We are looking at a patch on an acyl-CoA thioesterase from Steroidobacter, formed by loops, the ends of helices and a little strand. Prolines and a leucine offer nonpolar surface, with arginines and acidic side chains around them. Covering this patch is a nanobody of 112 residues. All the structures and outcomes here come from computation, and none has been tested by experiment.

Here is the target: MSDTAPTNPTSEGVVTYVGVVHGVDCDLMGHLNTARYAAMYDSATWSMLNKLGFRWRADAPLGWVDVRNVIEYEREVPVDSAVRIVTRVKRVGEKSMTLLHELQTGDPWQRNSTFEAVLVQFDNVRRCSTRIPDEHRAEISKYL

And here is the starting nanobody: EVQLVESGGGLVQAGGSLRLSCVASGITISGKYMAWYRQPPGNERDWVATIEKGDTDYADSVKGRFTVSRDNAKNTLYLQMNSLEPEDTATYYCWDYRNNIWGQGTLVTVSS

Folding the sequences together gives this model.
Amino acid sequence: MSDTAPTNPTSEGVVTYVGVVHGVDCDLMGHLNTARYAAMYDSATWSMLNKLGFRWRADAPLGWVDVRNVIEYEREVPVDSAVRIVTRVKRVGEKSMTLLHELQTGDPWQRNSTFEAVLVQFDNVRRCSTRIPDEHRAEISKYL
Amino acid sequence: EVQLVESGGGLVQAGGSLRLSCVASGITISGKYMAWYRQPPGNERDWVATIEKGDTDYADSVKGRFTVSRDNAKNTLYLQMNSLEPEDTATYYCWDYRNNIWGQGTLVTVSS
Repeated sequence: MSDTAPTNPTSEGVVTYVGVVHGVDCDLMGHLNTARYAAMYDSATWSMLNKLGFRWRADAPLGWVDVRNVIEYEREVPVDSAVRIVTRVKRVGEKSMTLLHELQTGDPWQRNSTFEAVLVQFDNVRRCSTRIPDEHRAEISKYL
Repeated sequence: EVQLVESGGGLVQAGGSLRLSCVASGITISGKYMAWYRQPPGNERDWVATIEKGDTDYADSVKGRFTVSRDNAKNTLYLQMNSLEPEDTATYYCWDYRNNIWGQGTLVTVSS
């Protein structure tokens, strides 16, 4: 028995990324570089969208678009650190949702960084934002 | 496997009426977010109408003339098209939001 990360779908959120920081991921000081934070958070976002039941296809008329992204860097992440990202829904509105991601290291897990992502339901045919369907809003709300 | 099959298209004179059907299998469409789109010859796909539960919405070009509805017992989505115009000529598709699945389409030709 060996789980790579625990699952907590309530107040602590969903584990959306697990990995190890390698030398190629680091700056000259041996710490996780900003480009790799962004890549890890992007992976976490897509993992969360999949968990929420969003099924992206190239021909999908509705999708999600990032409109505001804020990453906070609170503590350096050294090379060889085991990391995870835990994601929850901070807010869901008529047309948008806000995901809150937390990048953690250590034993016990401690916060190193946060990422707040505002995503908008987007109509690719009409080229505008649109209402989140109620059935999907209900799914999103389970993770508040 | 989720499948949507449209039918009811054909040739109709301007001013006429036509009802399209979209039969779903592999899912229950009751209450679900479903939509009709159309693709005029040589053009991009346009949005026509949306239904979720009892809520409907329509493109401005069809509002007042088209009605989307569904029969839950038959697991079928309908598009009632009245006062048809030559500009309504298109292949009509139904779309299921949850699974992102399209039907094969049904051609409507409105003659002047």

Numbering runs sequentially along each chain and follows no antibody scheme. At the outset, the nanobody's framework residues Y37, W47 and W102 rest on the target's P61, V125 and R126. Y33 in CDR1 and E52 in CDR2 meet the target around P133, while CDR3 reaches across P61, L62 and H136. Every replacement is in the nanobody, and each mutant is built on and compared with the best design so far, the incumbent.

## Mutant 1: N99Y

We begin in CDR3 with N99Y, where the asparagine only grazes the target's R55. The mutant outperforms the start in silico by a wide margin and becomes the incumbent. Yet the tyrosine makes no steady contact with the target, so the contacts leave this gain unexplained.

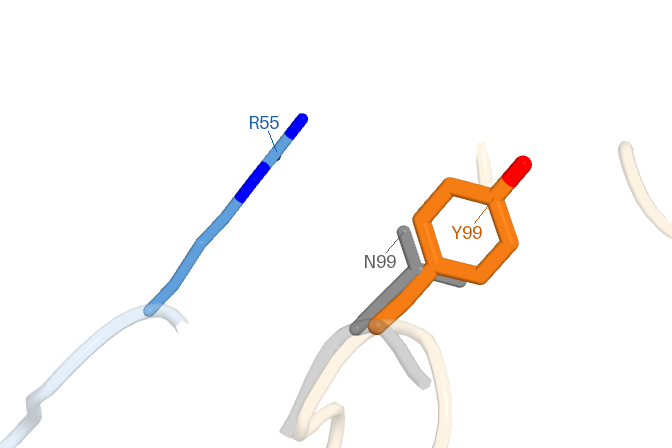
N99Y beside the target's R55, with the old side chain gray, the new one orange and the target blue. Throughout, dashed lines are the polar contacts of just the one model drawn; some don't hold up in repeat predictions, and the text doesn't count them.

## Mutant 2: R98W/N100Q

Staying in CDR3, we try R98W/N100Q. In the incumbent, R98 just brushes the target's G53 and E135, and N100 lies against its R57 and A60. The pair is predicted to be beneficial, and we keep both.

W98 packs on the target's E135, H136 and E139 and forms a backbone hydrogen bond with R55. Q100 lies along the target's R55 and R57, and Y99 now reaches R55 too. The broad indole probably covers the helix better than a flexible arginine, though this mutant cannot divide the credit.

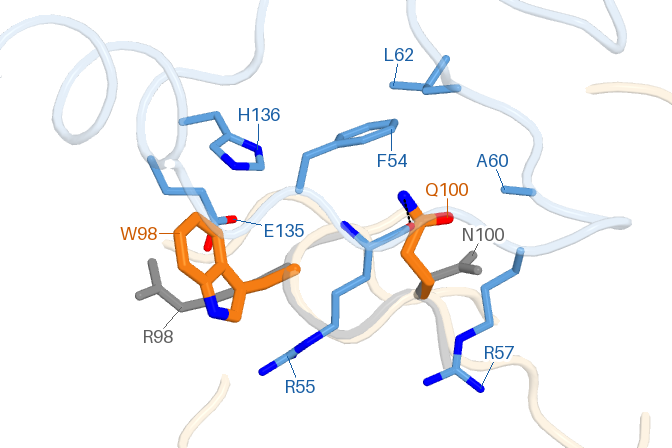
R98W/N100Q among the target's R55, R57, E135 and H136.

## Mutant 3: Y33N/E52Y/Q100S

Now take Y33N/E52Y/Q100S. Y33 packs on the target's L62, R131 and P133, with a backbone hydrogen bond to E135. E52 forms a salt bridge with R131 and hydrogen bonds to the backbone of D134 and E135, while Q100 rests on the target's R55 and R57.

In silico, the mutant badly underperforms, and it has no reliable docked arrangement. Losing a ring, a charge and some reach together may be too much.

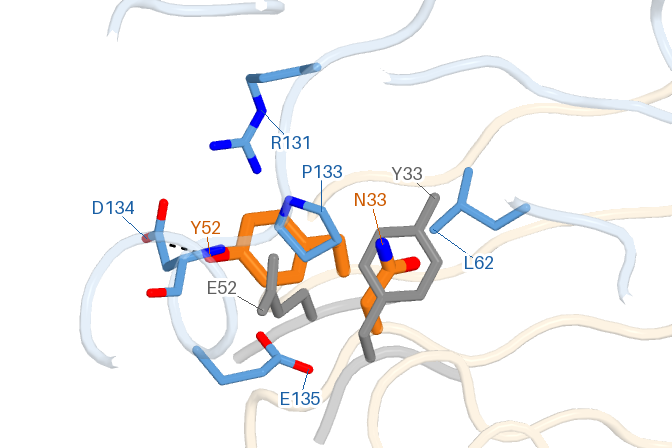
Y33N/E52Y near the target's L62, R131, P133, D134 and E135.

## Mutant 4: Y33I/Y97I/Y99I

Y33I/Y97I/Y99I exchanges three tyrosines for isoleucine. Y33 sits by the target's P133 and Y99 on its R55. Y97, in CDR3, packs on L62, P133, E135 and H136 and hydrogen bonds to Q121 and H136.

The combination is predicted to be strongly deleterious, and the nanobody cannot be placed with confidence. Being hydrophobic is apparently not enough, perhaps because isoleucine has neither the flat face nor the hydroxyl.

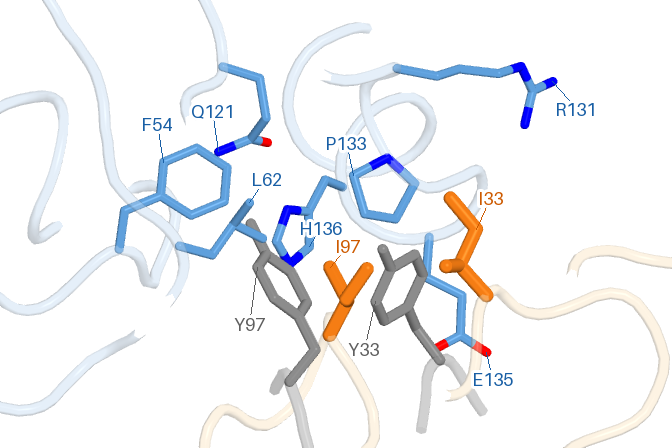
Y33I/Y97I with the target's L62, Q121, P133 and H136.

## Mutant 5: K32R/Y33H

K32R/Y33H is a gentler change in CDR1. K32 has a salt bridge to the target's E135, and Y33 spans L62, R131 and P133. This one underperforms in silico.

R32 preserves the salt bridge, and H33 keeps P133 and the backbone bond to E135, but it lets go of L62 and R131. The nanobody's E52 and Y97 also loosen from E135. The smaller ring may give up packing with nothing in return.

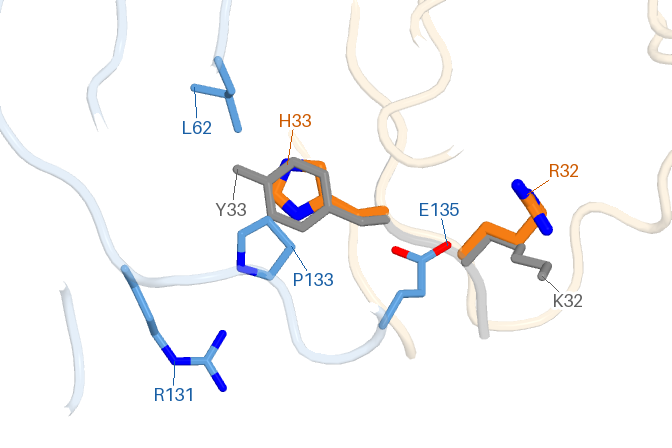
K32R/Y33H facing the target's L62, R131, P133 and E135.

## Mutant 6: W98N

Next comes W98N alone, at the tryptophan that covers the target's E135, H136 and E139. The replacement is predicted to be deleterious. Asparagine hardly reaches E135, the backbone bond to R55 disappears, and the nanobody's K53 loses its salt bridge to D134. With the position isolated, we can infer that the large ring helps seat the nanobody on this helix.

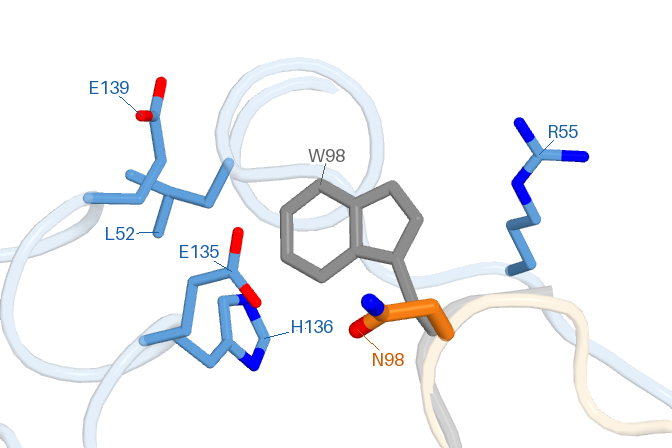
W98N next to the target's R55, E135, H136 and E139.

## Mutant 7: W95Y

What about W95Y? This CDR3 tryptophan lies on the target's P61 and L62. Here the incumbent outperforms the mutant in silico. Tyrosine holds P61 but misses L62, and Y33 slips off L62 as well. Although Y97 picks up P61 and Q100 gains a backbone bond, thinner coverage of the leucine is a plausible cost in this setting.

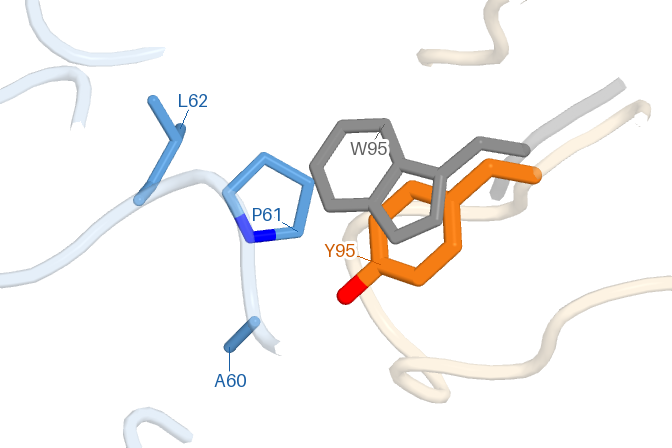
W95Y over the target's A60, P61 and L62.

## Mutant 8: Y33T/Y97W

Y33T/Y97W shrinks one tyrosine and enlarges another, both of which touch the target's L62 and P133. The prediction is sharply deleterious, with no dependable placement on the target. Threonine might leave a gap, or tryptophan might crowd the site, and we cannot tell which.

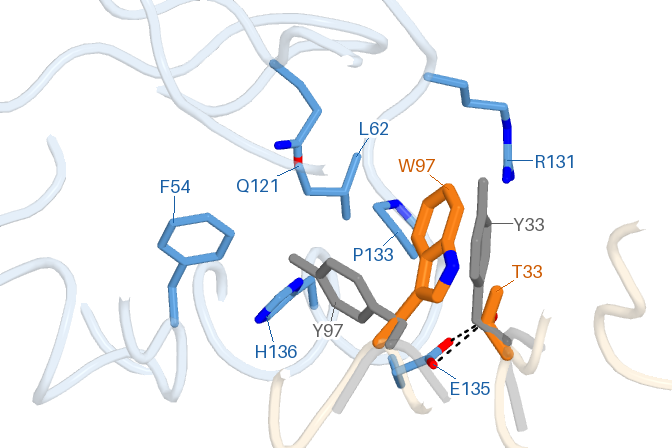
Y33T/Y97W around the target's L62, Q121, P133 and H136.

## Mutant 9: Y33R/Y97F

Y33R/Y97F revisits those tyrosines, including the one at 97 that hydrogen bonds to the target's Q121 and H136. It underperforms the incumbent in silico.

R33 keeps P133 and bonds to the backbone of the target's R131, but brings its positive charge close to that arginine. F97 retains only L62. Repulsion or the missing hydroxyl could contribute, though neither is tested separately.

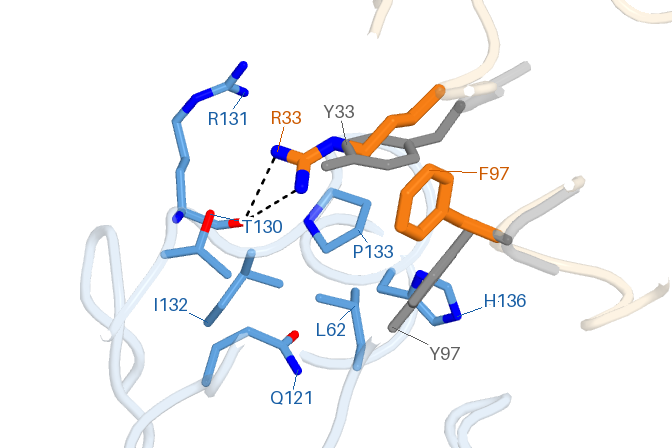
Y33R/Y97F with the target's L62, Q121, R131, P133 and H136.

## Mutant 10: Y33F/E52V/Q100P

In Y33F/E52V/Q100P, we alter the ring on the target's P133, the glutamate paired with R131, and the glutamine along its R55 and R57. Together these are predicted to be highly deleterious, and the docking is too uncertain to read. Valine cannot form the salt bridge and proline may distort CDR3, so phenylalanine need not be responsible.

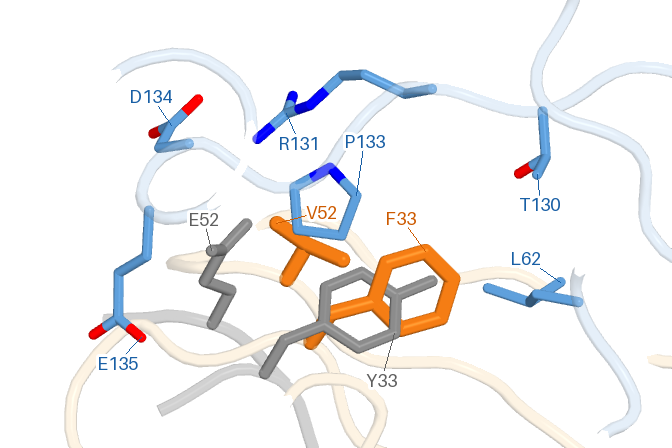
Y33F/E52V near the target's L62, R131, P133 and D134.

## Mutant 11: Y33K/D57E/W95Y

Y33K/D57E/W95Y touches each CDR. Y33 covers the target's L62, R131 and P133, and W95 covers P61 and L62. The nanobody's D57, in CDR2, has no steady partner. This mutant outperforms the incumbent in silico and takes its place, with all three replacements.

E57 forms a salt bridge with the target's R126, presumably thanks to its extra length. K33 packs on P133 and hydrogen bonds to the backbone of R131, Y95 keeps P61, and Y97 loses its bond to Q121. Since W95Y alone was predicted to be deleterious, its companions probably offset it or change its setting.

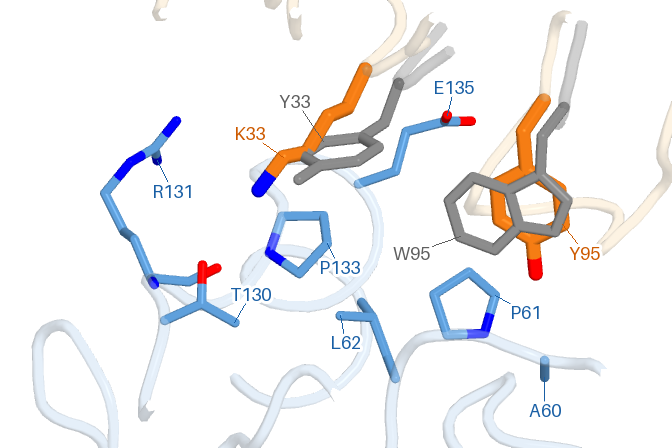
Y33K/W95Y against the target's P61, L62, R131 and P133.

## Mutant 12: K53H

With K53H we probe the CDR2 lysine that pairs with the target's D134. The change is predicted to be neutral, so the lysine stays. Histidine offers D134 a hydrogen bond in place of the salt bridge, which suggests that a polar partner can suffice there.

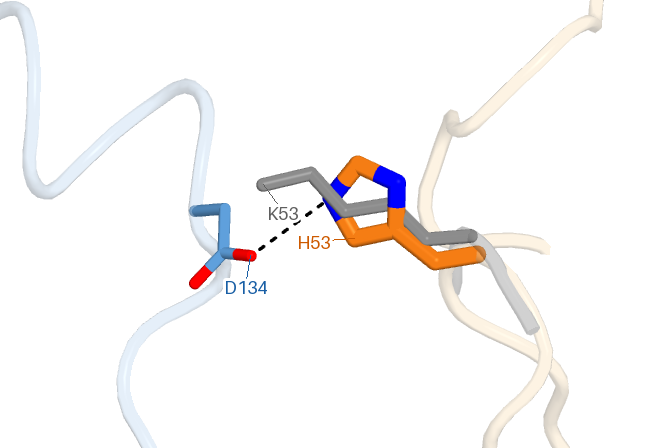
K53H beside the target's D134.

## Mutant 13: E57F/Y97S/Y99F

Consider E57F/Y97S/Y99F. The nanobody's E57 pairs with the target's R126, Y97 now packs only on L62, and Y99 skims the target's R55 and R57. The mutant falls far behind, underperforming in silico with no trustworthy docking. Removing the salt bridge and the ring on L62 together is a likely burden.

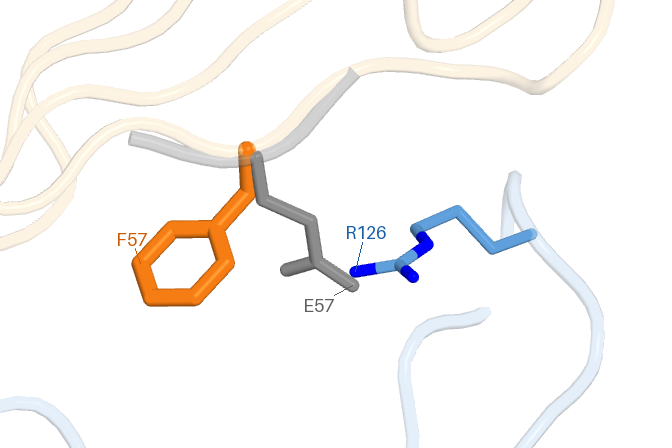
E57F by the target's R126, with the mutant laid onto the incumbent's pose.

## Mutant 14: Y99K

Y99K changes just that tyrosine, so lightly in touch with the target's R55 and R57. The predicted effect is severely deleterious. Lysine finds no steady contact, and elsewhere K33 loses its bond to R131, E52 leaves P133 and W98 leaves the target's G53.

Tyrosine thus does far better here than either asparagine or lysine. It may support the shape of CDR3, and a positive charge may be unwelcome near two arginines, but direct contacts do not settle the matter.

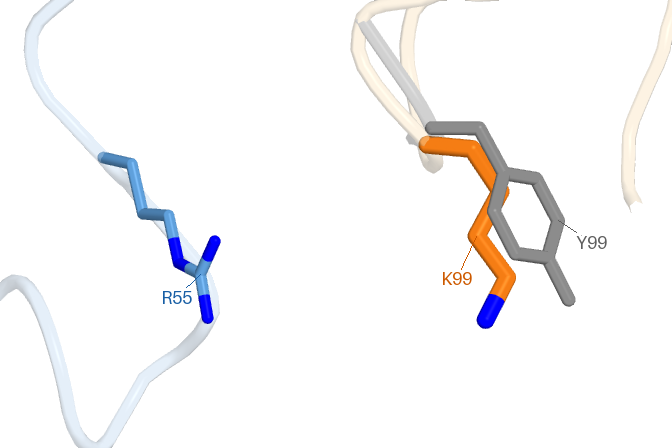
Y99K near the target's R55.

## Mutant 15: E52D/Y97N/Y99E

E52D/Y97N/Y99E shortens the glutamate that reaches the target's R131 and removes the rings at L62 and near R55. It underperforms heavily in silico, and its position on the target is unresolved. Keeping a negative charge at 52 does not rescue it, possibly because reach matters or because losing the rings dominates.

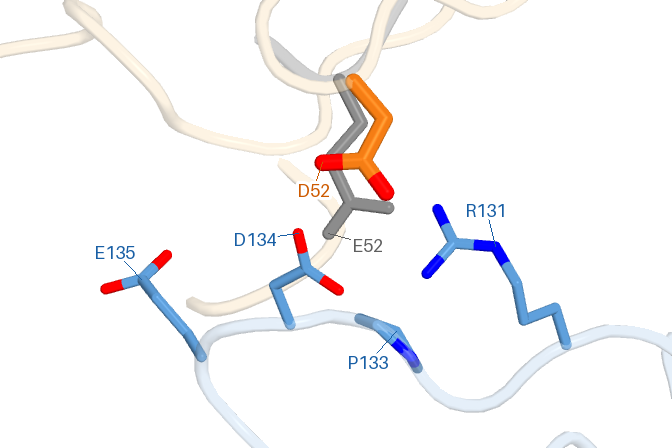
E52D with the target's R131, P133, D134 and E135, the mutant laid onto the incumbent's pose.

## Mutant 16: E52M/Y97K/Y99D

E52M/Y97K/Y99D changes the same partners of the target's R131, L62 and R55. This set is also predicted to be strongly deleterious, and no convincing complex emerges. Methionine gives up the salt bridge and lysine puts a charge by a leucine, either of which could hurt. An acid near R55 evidently does not compensate.

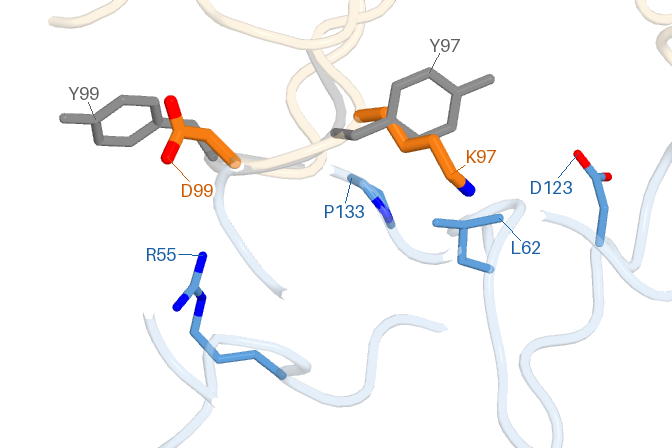
Y97K/Y99D near the target's R55, L62, D123 and P133, the mutant laid onto the incumbent's pose.

## What this target wants

The best design overall is mutant 11, which carries Y33K/D57E/W95Y/R98W/N99Y/N100Q. It far outperforms the start in silico, and its interface is predicted with confidence.

Its sequence is: EVQLVESGGGLVQAGGSLRLSCVASGITISGKKMAWYRQPPGNERDWVATIEKGDTEYADSVKGRFTVSRDNAKNTLYLQMNSLEPEDTATYYCYDYWYQIWGQGTLVTVSS

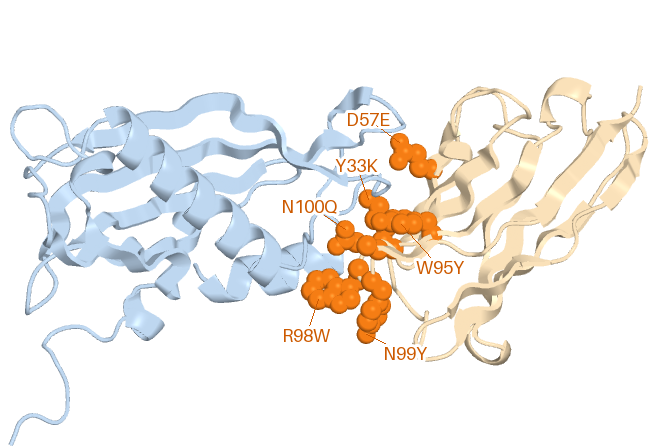
The whole final complex, with the target pale blue, the nanobody pale orange and side chains that differ from the start as orange spheres.

The predictions favor aromatic rings over the target's nonpolar center: the nanobody's Y37, Y95 and W102 on P61, and Y97 on L62. Single replacements give the clearest support for tryptophan at 98, against the target's E135, H136 and E139, and for tyrosine at 99, despite its scant contact.

Around that center, they favor long polar side chains with matching partners. The nanobody's E52 pairs with R131, E57 with R126 and K32 with E135, while Q100 lies along the target's R55 and R57. Lysine or histidine serves at 53, opposite D134. Position 33 packs on P133, as tyrosine or, in the final combination, as lysine.

They argue against asparagine at 98, lysine at 99, and shrinking W95 without accompanying changes. Every mutant that replaces E52 or Y97 also underperforms in silico. Those always carry other replacements, so keeping both residues is prudent, although their separate contributions remain unknown.